The target here is an arsenate reductase from bacteria, a small enzyme that reduces arsenate to arsenite. The binder is an antibody Fv, made of a heavy chain (VH) and a light chain (VL). All structures and binding effects below are inferred by computation; none has been observed in an experiment. Residues are numbered sequentially along each chain, not by an antibody scheme.

Target sequence: MSETLRIYHNARCSKSRAACALVREQGFEPEVVEYLKSPPSRSELAELLRKLGMPAVSIVRKGEDIYKSEYQGRELNEEQWLDAVVKHPILIERPIVVRGERAVVARPPERVLELLRD

Starting binder, VH and VL: VH: EVQLVQSGAEVKKPGESLKISCRGSGYTFTDYWIGWVRQMPGKGLEWMGIINAGRGDTRYSPSFQGQVTISADKSINTAYLQWSSLKASDTAMYYCARGGSTKTPLLRLLDYWGQGTLVTVSS VL: DIQMTQSPSSLSASVGDRVTITCRASQSVGFLLNWYQQKPGKTPKLLIYAADRLQSGVPSRFSGSGSGTDFTLTISSLQPEDFATYYCQQTLGLSKISFGQGTKVEIK

Backbone model:
């Protein structure tokens, strides 16, 4: 398994920093994507959700002001949630770690280690 | 077959320097980490540190940071453990062992071991 | 530092007995836990990696289980050649690897 580990990262998030540290302590240098500065495209996000095996709503951070003001109490379908997350990248739960066709939401950060298994 | 062959036993005096070796064969040496483990007489296993044999990247246990030097010469598939000034308390068996692949996760750490190098330090 | 504590420190058992050795980490190591066997006067040998994966060439009577902080090595039917000291090892970080203190298994 030679694929690079890719981390959708927010440096202000302790769990995101811990996930990066765990990868580095295993002797890898992760590919760090600062998704607030370089937001994933719609197709990239859809692919990420496919690898996670999760619907878009499940990675939405419901504590964010934009969620509360624009989305709270609304019943959106998958496409509408995807649109919301693309429009407002702050809604993306972090960290998300990808290796090849597999991905995890690293909460707790130790979940990144699941990607080290064959 | 994967083999790690260590240099022979050493009898030294306190204050002397020493460099012991570990030669790997039967695999691509530069694709793996090489770790060092100390075992004092009658005691358990102690982690000393590890080196990426290809890139030279080195990680030390806090207990051994600054006490030993780990290095490698990839041109001859050999890792080294070195002291600048030995102490009587350095008397122990020293093992090298193959760490995980540098290209994959380090799940199967220390899968092959050298035969050990006995270092005796006495006045 | 992650401390690894094995229990018991030693045990005596008869051939055919089921032997269980435990290893406790001072904080979670996930599944990054290995087991080694060292026979008297011999080099250590990897038995189990990633908590429950049997290394090639190791007899199936050996098994590992656990995750997080609590791990177990089991020998389902002790054999005369299993007289050895057993060590657990956490591998969470390369600079912070640590071994348990060892469990000596003796034949009654």
């Amino acid at each position: 398994m030679s694929e690079t580990l890719r981390i959708y990262h927010n440096a202000r998030c302790s769990k995101s920093r811990a996930a990066c540290a765990l990868v580095r302590e295993q002797g890898f240098e992760p590919e760090v994507v600062e998704y607030l500065k370089s937001p994933p495209s719609r197709s990239e996000l859809a692919e990420l959700l496919r690898k996670l095996g999760m619907p878009a709503v499940s990675i939405v951070r419901k504590g964010e002001d934009i969620y509360k003001s624009e989305y709270q109490g609304r019943e959106l379908n998958e496409e509408q949630w995807l649109d919301a997350v693309v429009k407002h990248p702050i809604l993306i739960e972090r960290p998300i770690v990808v290796r090849g066709e597999r991905a995890v939401v690293a909460r707790p950060p130790e979940r990144v280690l699941e990607l080290l298994r064959d | 077959e994967v083999q790690l062959v260590q240099s022979g036993a050493e009898v030294k005096k306190p204050g002397e320097s020493l460099k012991i070796s570990c030669r790997g064969s039967g695999y691509t040496f530069t694709d793996y980490w090489i770790g060092w483990v100390r075992q004092m007489p009658g005691k358990g296993l102690e982690w000393m540190g590890i080196i990426n044999a290809g890139r030279g990247d080195t990680r030390y246990s806090p207990s051994f940071q600054g006490q030993v030097t780990i290095s490698a010469d990839k041109s001859i598939n050999t890792a080294y453990l070195q002291w600048s000034s030995l102490k009587a308390s350095d008397t122990a068996m020293y093992y090298c062992a193959r760490g995980g692949s540098t290209k994959t996760p380090l799940l199967r750490l220390l899968d092959y071991w050298g035969q050990g190098t006995l270092v005796t330090v006495s006045s | 530092d992650i401390q690894m504590t094995q229990s018991p420190s030693s045990l005596s058992a008869s051939v055919g007995d089921r032997v269980t050795i435990t290893c406790r980490a001072s904080q979670s190591v996930g599944f990054l836990l290995n087991w080694y066997q060292q026979k008297p006067g011999k080099t250590p040998k990897l038995l189990i990696y990633a908590a429950d994966r049997l290394q090639s060439g190791v007899p199936s009577r050996f098994s590992g289980s656990g995750s997080g902080t609590d791990f177990t090595l089991t020998i389902s039917s002790l054999q005369p050649e299993d007289f050895a000291t057993y060590y657990c090892q956490q591998t969470l970080g390369l600079s912070k690897i640590s071994f348990g203190q060892g469990t000596k298994v003796e034949i009654k």

The site on the target brings together a helix carrying E25 and Q26, the loop that follows it with G27 and F28, the strand residue R99, and the end of the chain, where L113, L116 and R117 lie. It is a mixed surface: greasy leucines and a phenylalanine sit beside charged side chains of both signs.

The starting binder meets it with both chains. In VH, W33 rests on target G27, while P105, L106 and L107 in CDR-H3 cover F28, R99, Q26 and L116. In VL, F31 and L32 lean on L113, and CDR-L3 hydrogen-bonds to E25 and Q26. VL R53 sits near target R117, a pairing of like charges.

Step 1: VH R59->K

The change is R59->K in CDR-H2 of VH, and its predicted effect is unfavorable for binding. The parent stays as it is. R59 lies at the edge of the interface, only grazing target R24, E25 and G27. The lysine's position isn't predicted reliably, so its contacts can't be compared. Both side chains are positively charged, so charge alone doesn't account for the result, and the contacts don't explain it.

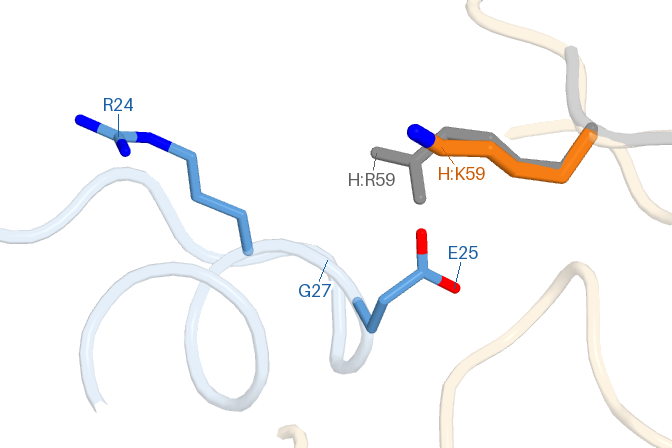
VH R59->K beside target R24, E25 and G27, with the variant laid onto the earlier pose; the old side chain is gray, the new one orange and the target's residues blue. In every panel, a dashed line is a polar contact in that particular model; the description keeps to bonds found in a majority of the models.

Step 2: VL L32->Y with G93->S

Two VL changes come together: L32->Y in CDR-L1 and G93->S in CDR-L3. With both in place, binding to the target probably deteriorates, and the parent is kept. L32 rests on target L113, one greasy side chain against another, while G93 just brushes E25 and Q26. Neither new side chain is placed reliably. Tyrosine is bulkier and more polar than leucine, which may suit this spot less well, but the step can't separate the two changes.

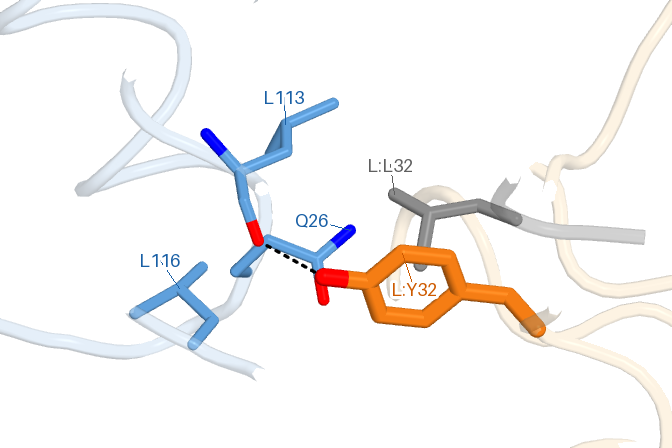
VL L32->Y near target Q26, L113 and L116.

Step 3: VL G30->Y

A single change, G30->Y, falls in CDR-L1 of VL. The variant is predicted to bind the target far more strongly than the parent, and it becomes the new parent. G30 has no side chain and makes no steady contact with the target. Y30 lies against E110 and L113 on the target's helix. The likely reason is simple: a large aromatic ring now covers surface, including a greasy leucine, that the glycine left bare. Because nothing else changes, the predicted gain belongs to this residue.

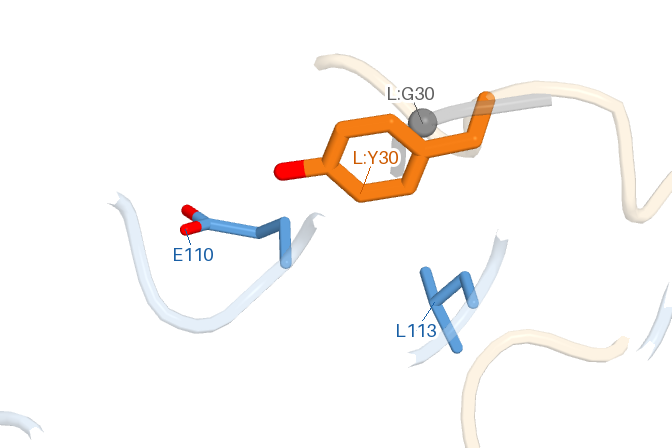
VL G30->Y beside target E110 and L113.

Step 4: VH K103->N with VL Y30->R and S95->K

This step combines K103->N in CDR-H3 of VH with Y30->R and S95->K in VL. The predicted effect is unfavorable for binding, so none of the three is carried forward. N103 gains only a light touch on target F28. R30 still covers E110 and L113, as Y30 does. At position 95, the serine's hydrogen bond to E25 disappears, and the lysine finds no steady contact in its place. Elsewhere in VL, A50 loses a backbone hydrogen bond to target R117 and D52 loses a salt bridge with the same residue. These lost polar links may explain the decline, though the share of each change stays unknown.

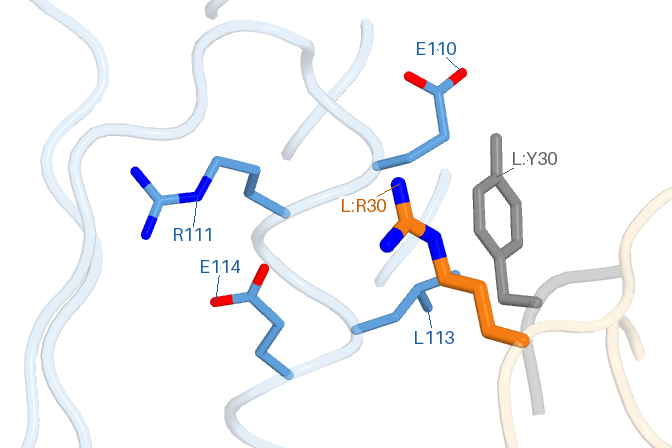
VL Y30->R near target E110, R111, L113 and E114.

Step 5: VH T102->K with VL F31->Y and G93->R

The changes are T102->K in CDR-H3 of VH, and F31->Y and G93->R in VL. With all three, binding to the target probably improves, and the variant becomes the parent. K102 grazes target F28 much as T102 does. Y31 keeps its packing on L113 and R117, gives up L116, and adds hydrogen bonds to the backbone of L113 and R117. R93 now covers L22 and E25, where the glycine barely reaches.

The surroundings shift too: VH K103 gains a backbone hydrogen bond to R99, while VL T91 loses one to Q26. An arginine near the acidic E25 is a sensible charge match, and the tyrosine adds polarity to an aromatic contact. Either could contribute to the predicted gain, but the step doesn't isolate them.

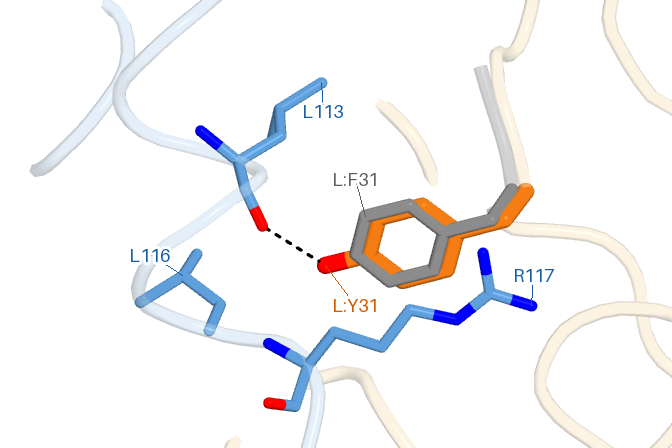
VL F31->Y beside target L113, L116 and R117.

Step 6: VH T104->Y with L106->V

Both changes, T104->Y and L106->V, are in CDR-H3 of VH. The variant is predicted to bind more strongly than the parent and takes its place. T104 only skims target R99 and D118; Y104 spreads over L116, R117 and D118. V106 stays on Q26, as L106 does, with a smaller side chain. VL R53 also gains a salt bridge with D118, while Y31 loses its hydrogen bond to the backbone of R117. The broad new tyrosine contact looks like the obvious reason, but the valine arrives with it, so the credit remains open.

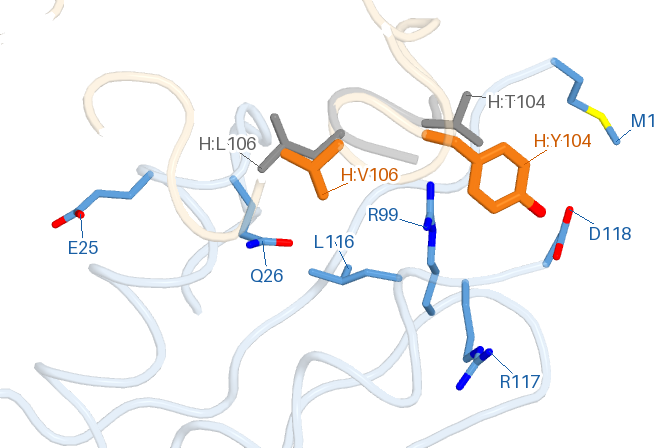
VH T104->Y and L106->V among target M1, E25, Q26, R99, L116, R117 and D118.

Step 7: VH D57->V with Y104->T

Here D57->V in CDR-H2 joins Y104->T in CDR-H3, both in VH. The predicted effect is unfavorable for binding, and the parent remains. D57 sits close to target E29, a like-charge pairing, and V57 removes that clash without making a steady contact of its own. T104 gives up the tyrosine's cover of L116, R117 and D118. Two polar links also go: VH R59's hydrogen bond to the backbone of R24 and VL R53's salt bridge with D118. Their loss may outweigh the relief at E29, but the two changes can't be told apart here.

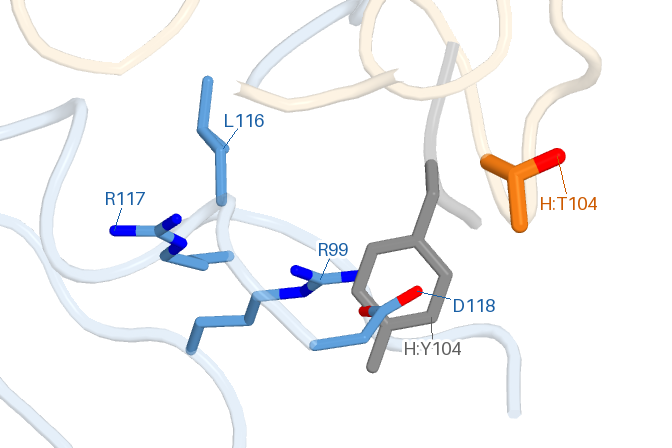
VH Y104->T near target R99, L116, R117 and D118.

Step 8: VH V106->L

V106->L puts the original leucine back in CDR-H3 of VH, leaving the rest of the parent alone. Binding to the target probably deteriorates by a wide margin, so V106 stays. L106 actually touches more, covering L116 as well as Q26. Meanwhile Y104 loses its packing on L116 and R117, and L107 loses R117. The likely reason is size: the larger side chain seems to crowd its neighbors. The result also suggests that valine matters to the gain predicted in step 6.

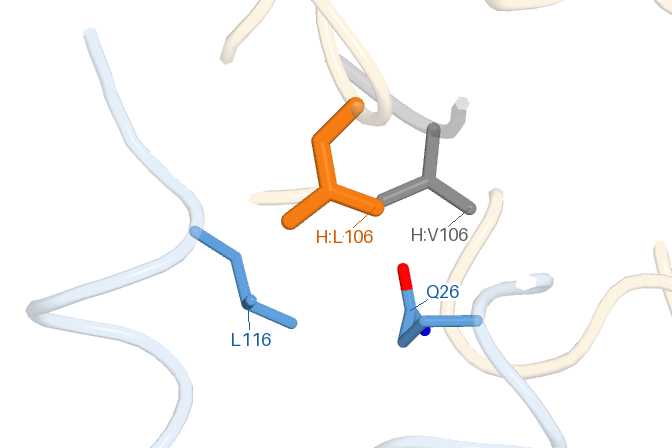
VH V106->L beside target Q26 and L116.

Step 9: VH R55->T with VL Y30->R

The pair is R55->T in CDR-H2 of VH and Y30->R in CDR-L1 of VL. The variant is predicted to bind less strongly than the parent, which is retained. R55 hydrogen-bonds to the backbone of target G27; the shorter T55 makes no steady contact. R30 again covers E110 and L113, just as the tyrosine does. VL L32 and L92 pick up packing on L113 and L22, evidently without making up the difference. The lost hydrogen bond is a plausible cause, though arginine at position 30 may share the blame.

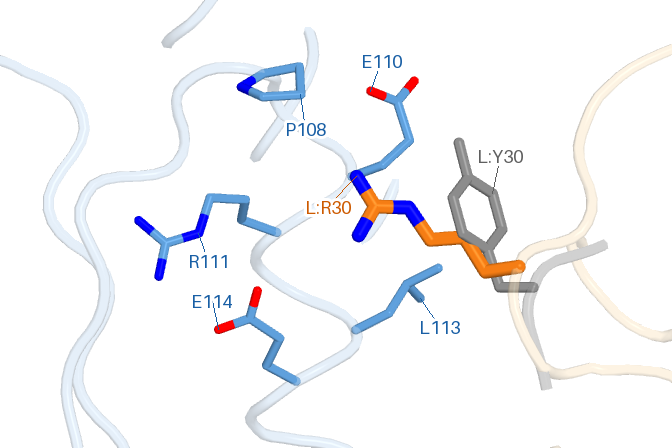
VL Y30->R near target P108, E110, R111, L113 and E114.

Step 10: VH Y104->T

Y104->T returns alone, in CDR-H3 of VH. Its predicted effect is neutral for binding, and the parent carries on with Y104. The tyrosine's packing on L116, R117 and D118 shrinks to a light touch on R99, and L107 loses its contact with R117. In exchange, P105 packs on Q26, which may offset part of the loss. The broad tyrosine contact therefore seems to add little predicted strength. That points to V106 as the main source of the gain in step 6, and to D57->V as the likelier culprit in step 7.

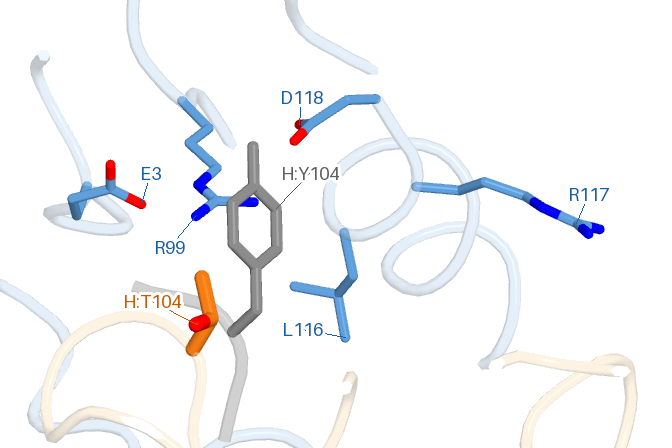
VH Y104->T near target E3, R99, L116, R117 and D118.

Step 11: VH Y32->F

Y32->F, in CDR-H1 of VH, removes one hydroxyl group. Binding to the target probably persists unchanged, and the parent is kept. Neither side chain makes a steady contact with the target, so a neutral prediction is unsurprising.

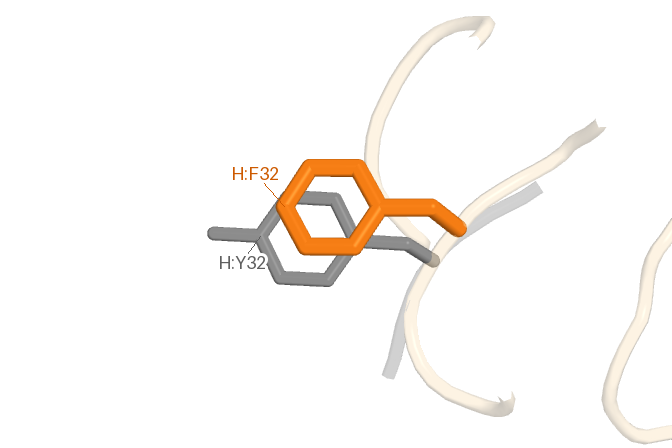
VH Y32->F, with no target residue close enough to be drawn.

Step 12: VH V106->I with VL Y30->H and Y31->V

Three changes combine: V106->I in VH, and Y30->H and Y31->V in VL. The variant is predicted to bind far less strongly than the parent, and all three are dropped. I106 stays on Q26 and H30 keeps E110 and L113. V31 holds R117 but loses both its packing on L113 and the tyrosine's hydrogen bond to that residue's backbone. In VH, Y104 lets go of L116 and L107 of R117. The smaller, nonpolar V31 may be part of the problem, as may the bulkier I106; the step can't divide the effect.

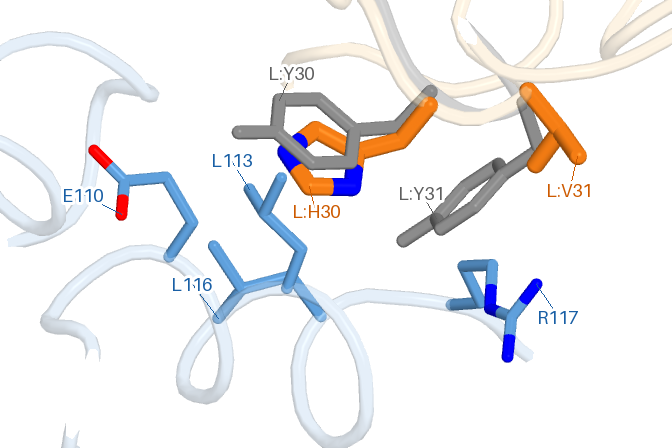
VL Y30->H and Y31->V beside target E110, L113, L116 and R117.

Step 13: VL Y31->F with R53->K and R93->N

All three changes are in VL: Y31->F, R53->K and R93->N. The predicted effect is unfavorable for binding, and the parent stands. F31 keeps its packing on L113 and R117 but loses the hydrogen bond to the backbone of L113. K53 makes no steady contact, ending the salt bridge with D118. N93 still rests on E25 but loses L22 and the arginine's salt bridge with E25. Lost polar and charged links are the likely reason, with no way to rank the three.

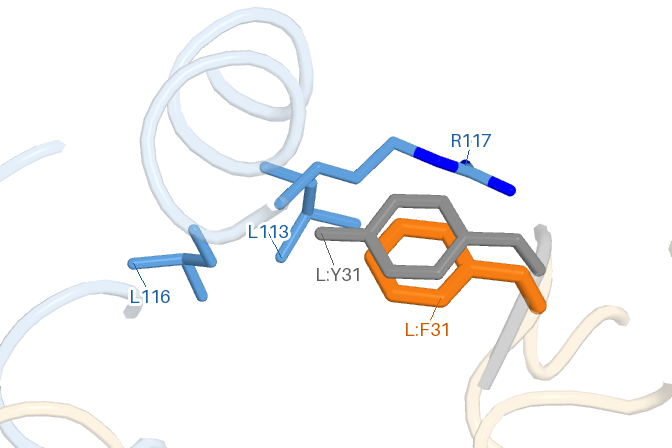
VL Y31->F near target L113, L116 and R117.

Step 14: VL L32->I with R93->I and L94->M

The last set is again in VL: L32->I, R93->I and L94->M. Binding to the target probably deteriorates by a wide margin, so the parent is unchanged. I32 packs on L113 more firmly than L32 does. I93 keeps E25 but loses L22 and the salt bridge, since it carries no charge. M94 loses the backbone-to-backbone hydrogen bond with E25 and its packing on Q26. VH R59 gains a salt bridge with E25, evidently too little to compensate. The losses around E25 are the plausible cause, shared among the changes.

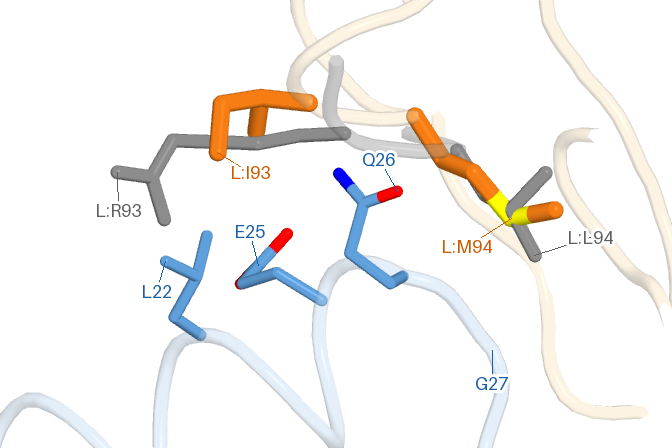
VL R93->I and L94->M beside target L22, E25, Q26 and G27.

The best design is therefore the parent set in step 6, predicted to bind far more strongly than the starting binder. It carries T102->K, T104->Y and L106->V in VH, and G30->Y, F31->Y and G93->R in VL.

Final binder, VH and VL: VH: EVQLVQSGAEVKKPGESLKISCRGSGYTFTDYWIGWVRQMPGKGLEWMGIINAGRGDTRYSPSFQGQVTISADKSINTAYLQWSSLKASDTAMYYCARGGSKKYPVLRLLDYWGQGTLVTVSS VL: DIQMTQSPSSLSASVGDRVTITCRASQSVYYLLNWYQQKPGKTPKLLIYAADRLQSGVPSRFSGSGSGTDFTLTISSLQPEDFATYYCQQTLRLSKISFGQGTKVEIK

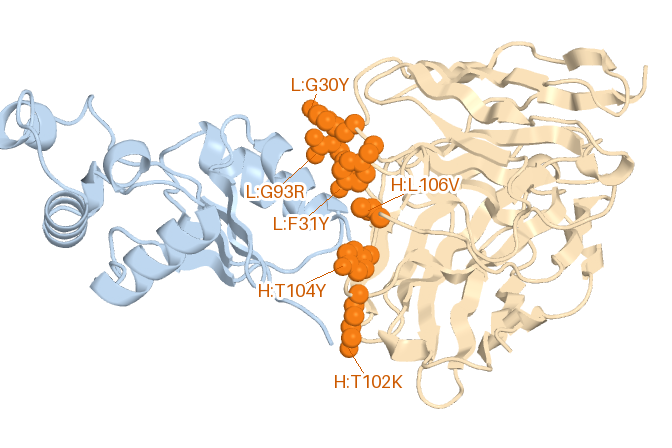
The whole final complex, with the target pale blue, the binder pale orange and the side chains that differ from the start shown as orange spheres.

What this target wants from a binder

The clearest preference is for a large aromatic side chain at VL position 30, over target E110 and L113. Tyrosine there gives a large predicted gain on its own. Arginine and histidine keep the same contacts but appear only in weaker combinations, so their own effects remain uncertain.

At VH position 106, over Q26, the predictions favor a compact greasy side chain. Valine is preferred to leucine in a direct swap, and isoleucine appears only in a much weaker combination. More contact at this spot is not better.

Around E25, a positive charge at VL position 93 looks useful; serine, asparagine and isoleucine there all come with predicted losses, always alongside other changes. VL S95 and L94 also seem worth leaving alone. Near L113 and R117, tyrosine at VL position 31 combines packing with a hydrogen bond, and R53 can pair with D118. Both inferences rest on combined changes.

In CDR-H2, the predictions favor keeping R59, whose replacement by lysine is unfavorable even alone. R55 and D57 are best kept too, with less certainty. By contrast, VH positions 104 and 32 tolerate the swaps tried, which makes them reasonable places to vary for other purposes.

The things to avoid are extra bulk at VH 106, loss of charge facing E25, and trading away hydrogen bonds for a little more greasy contact.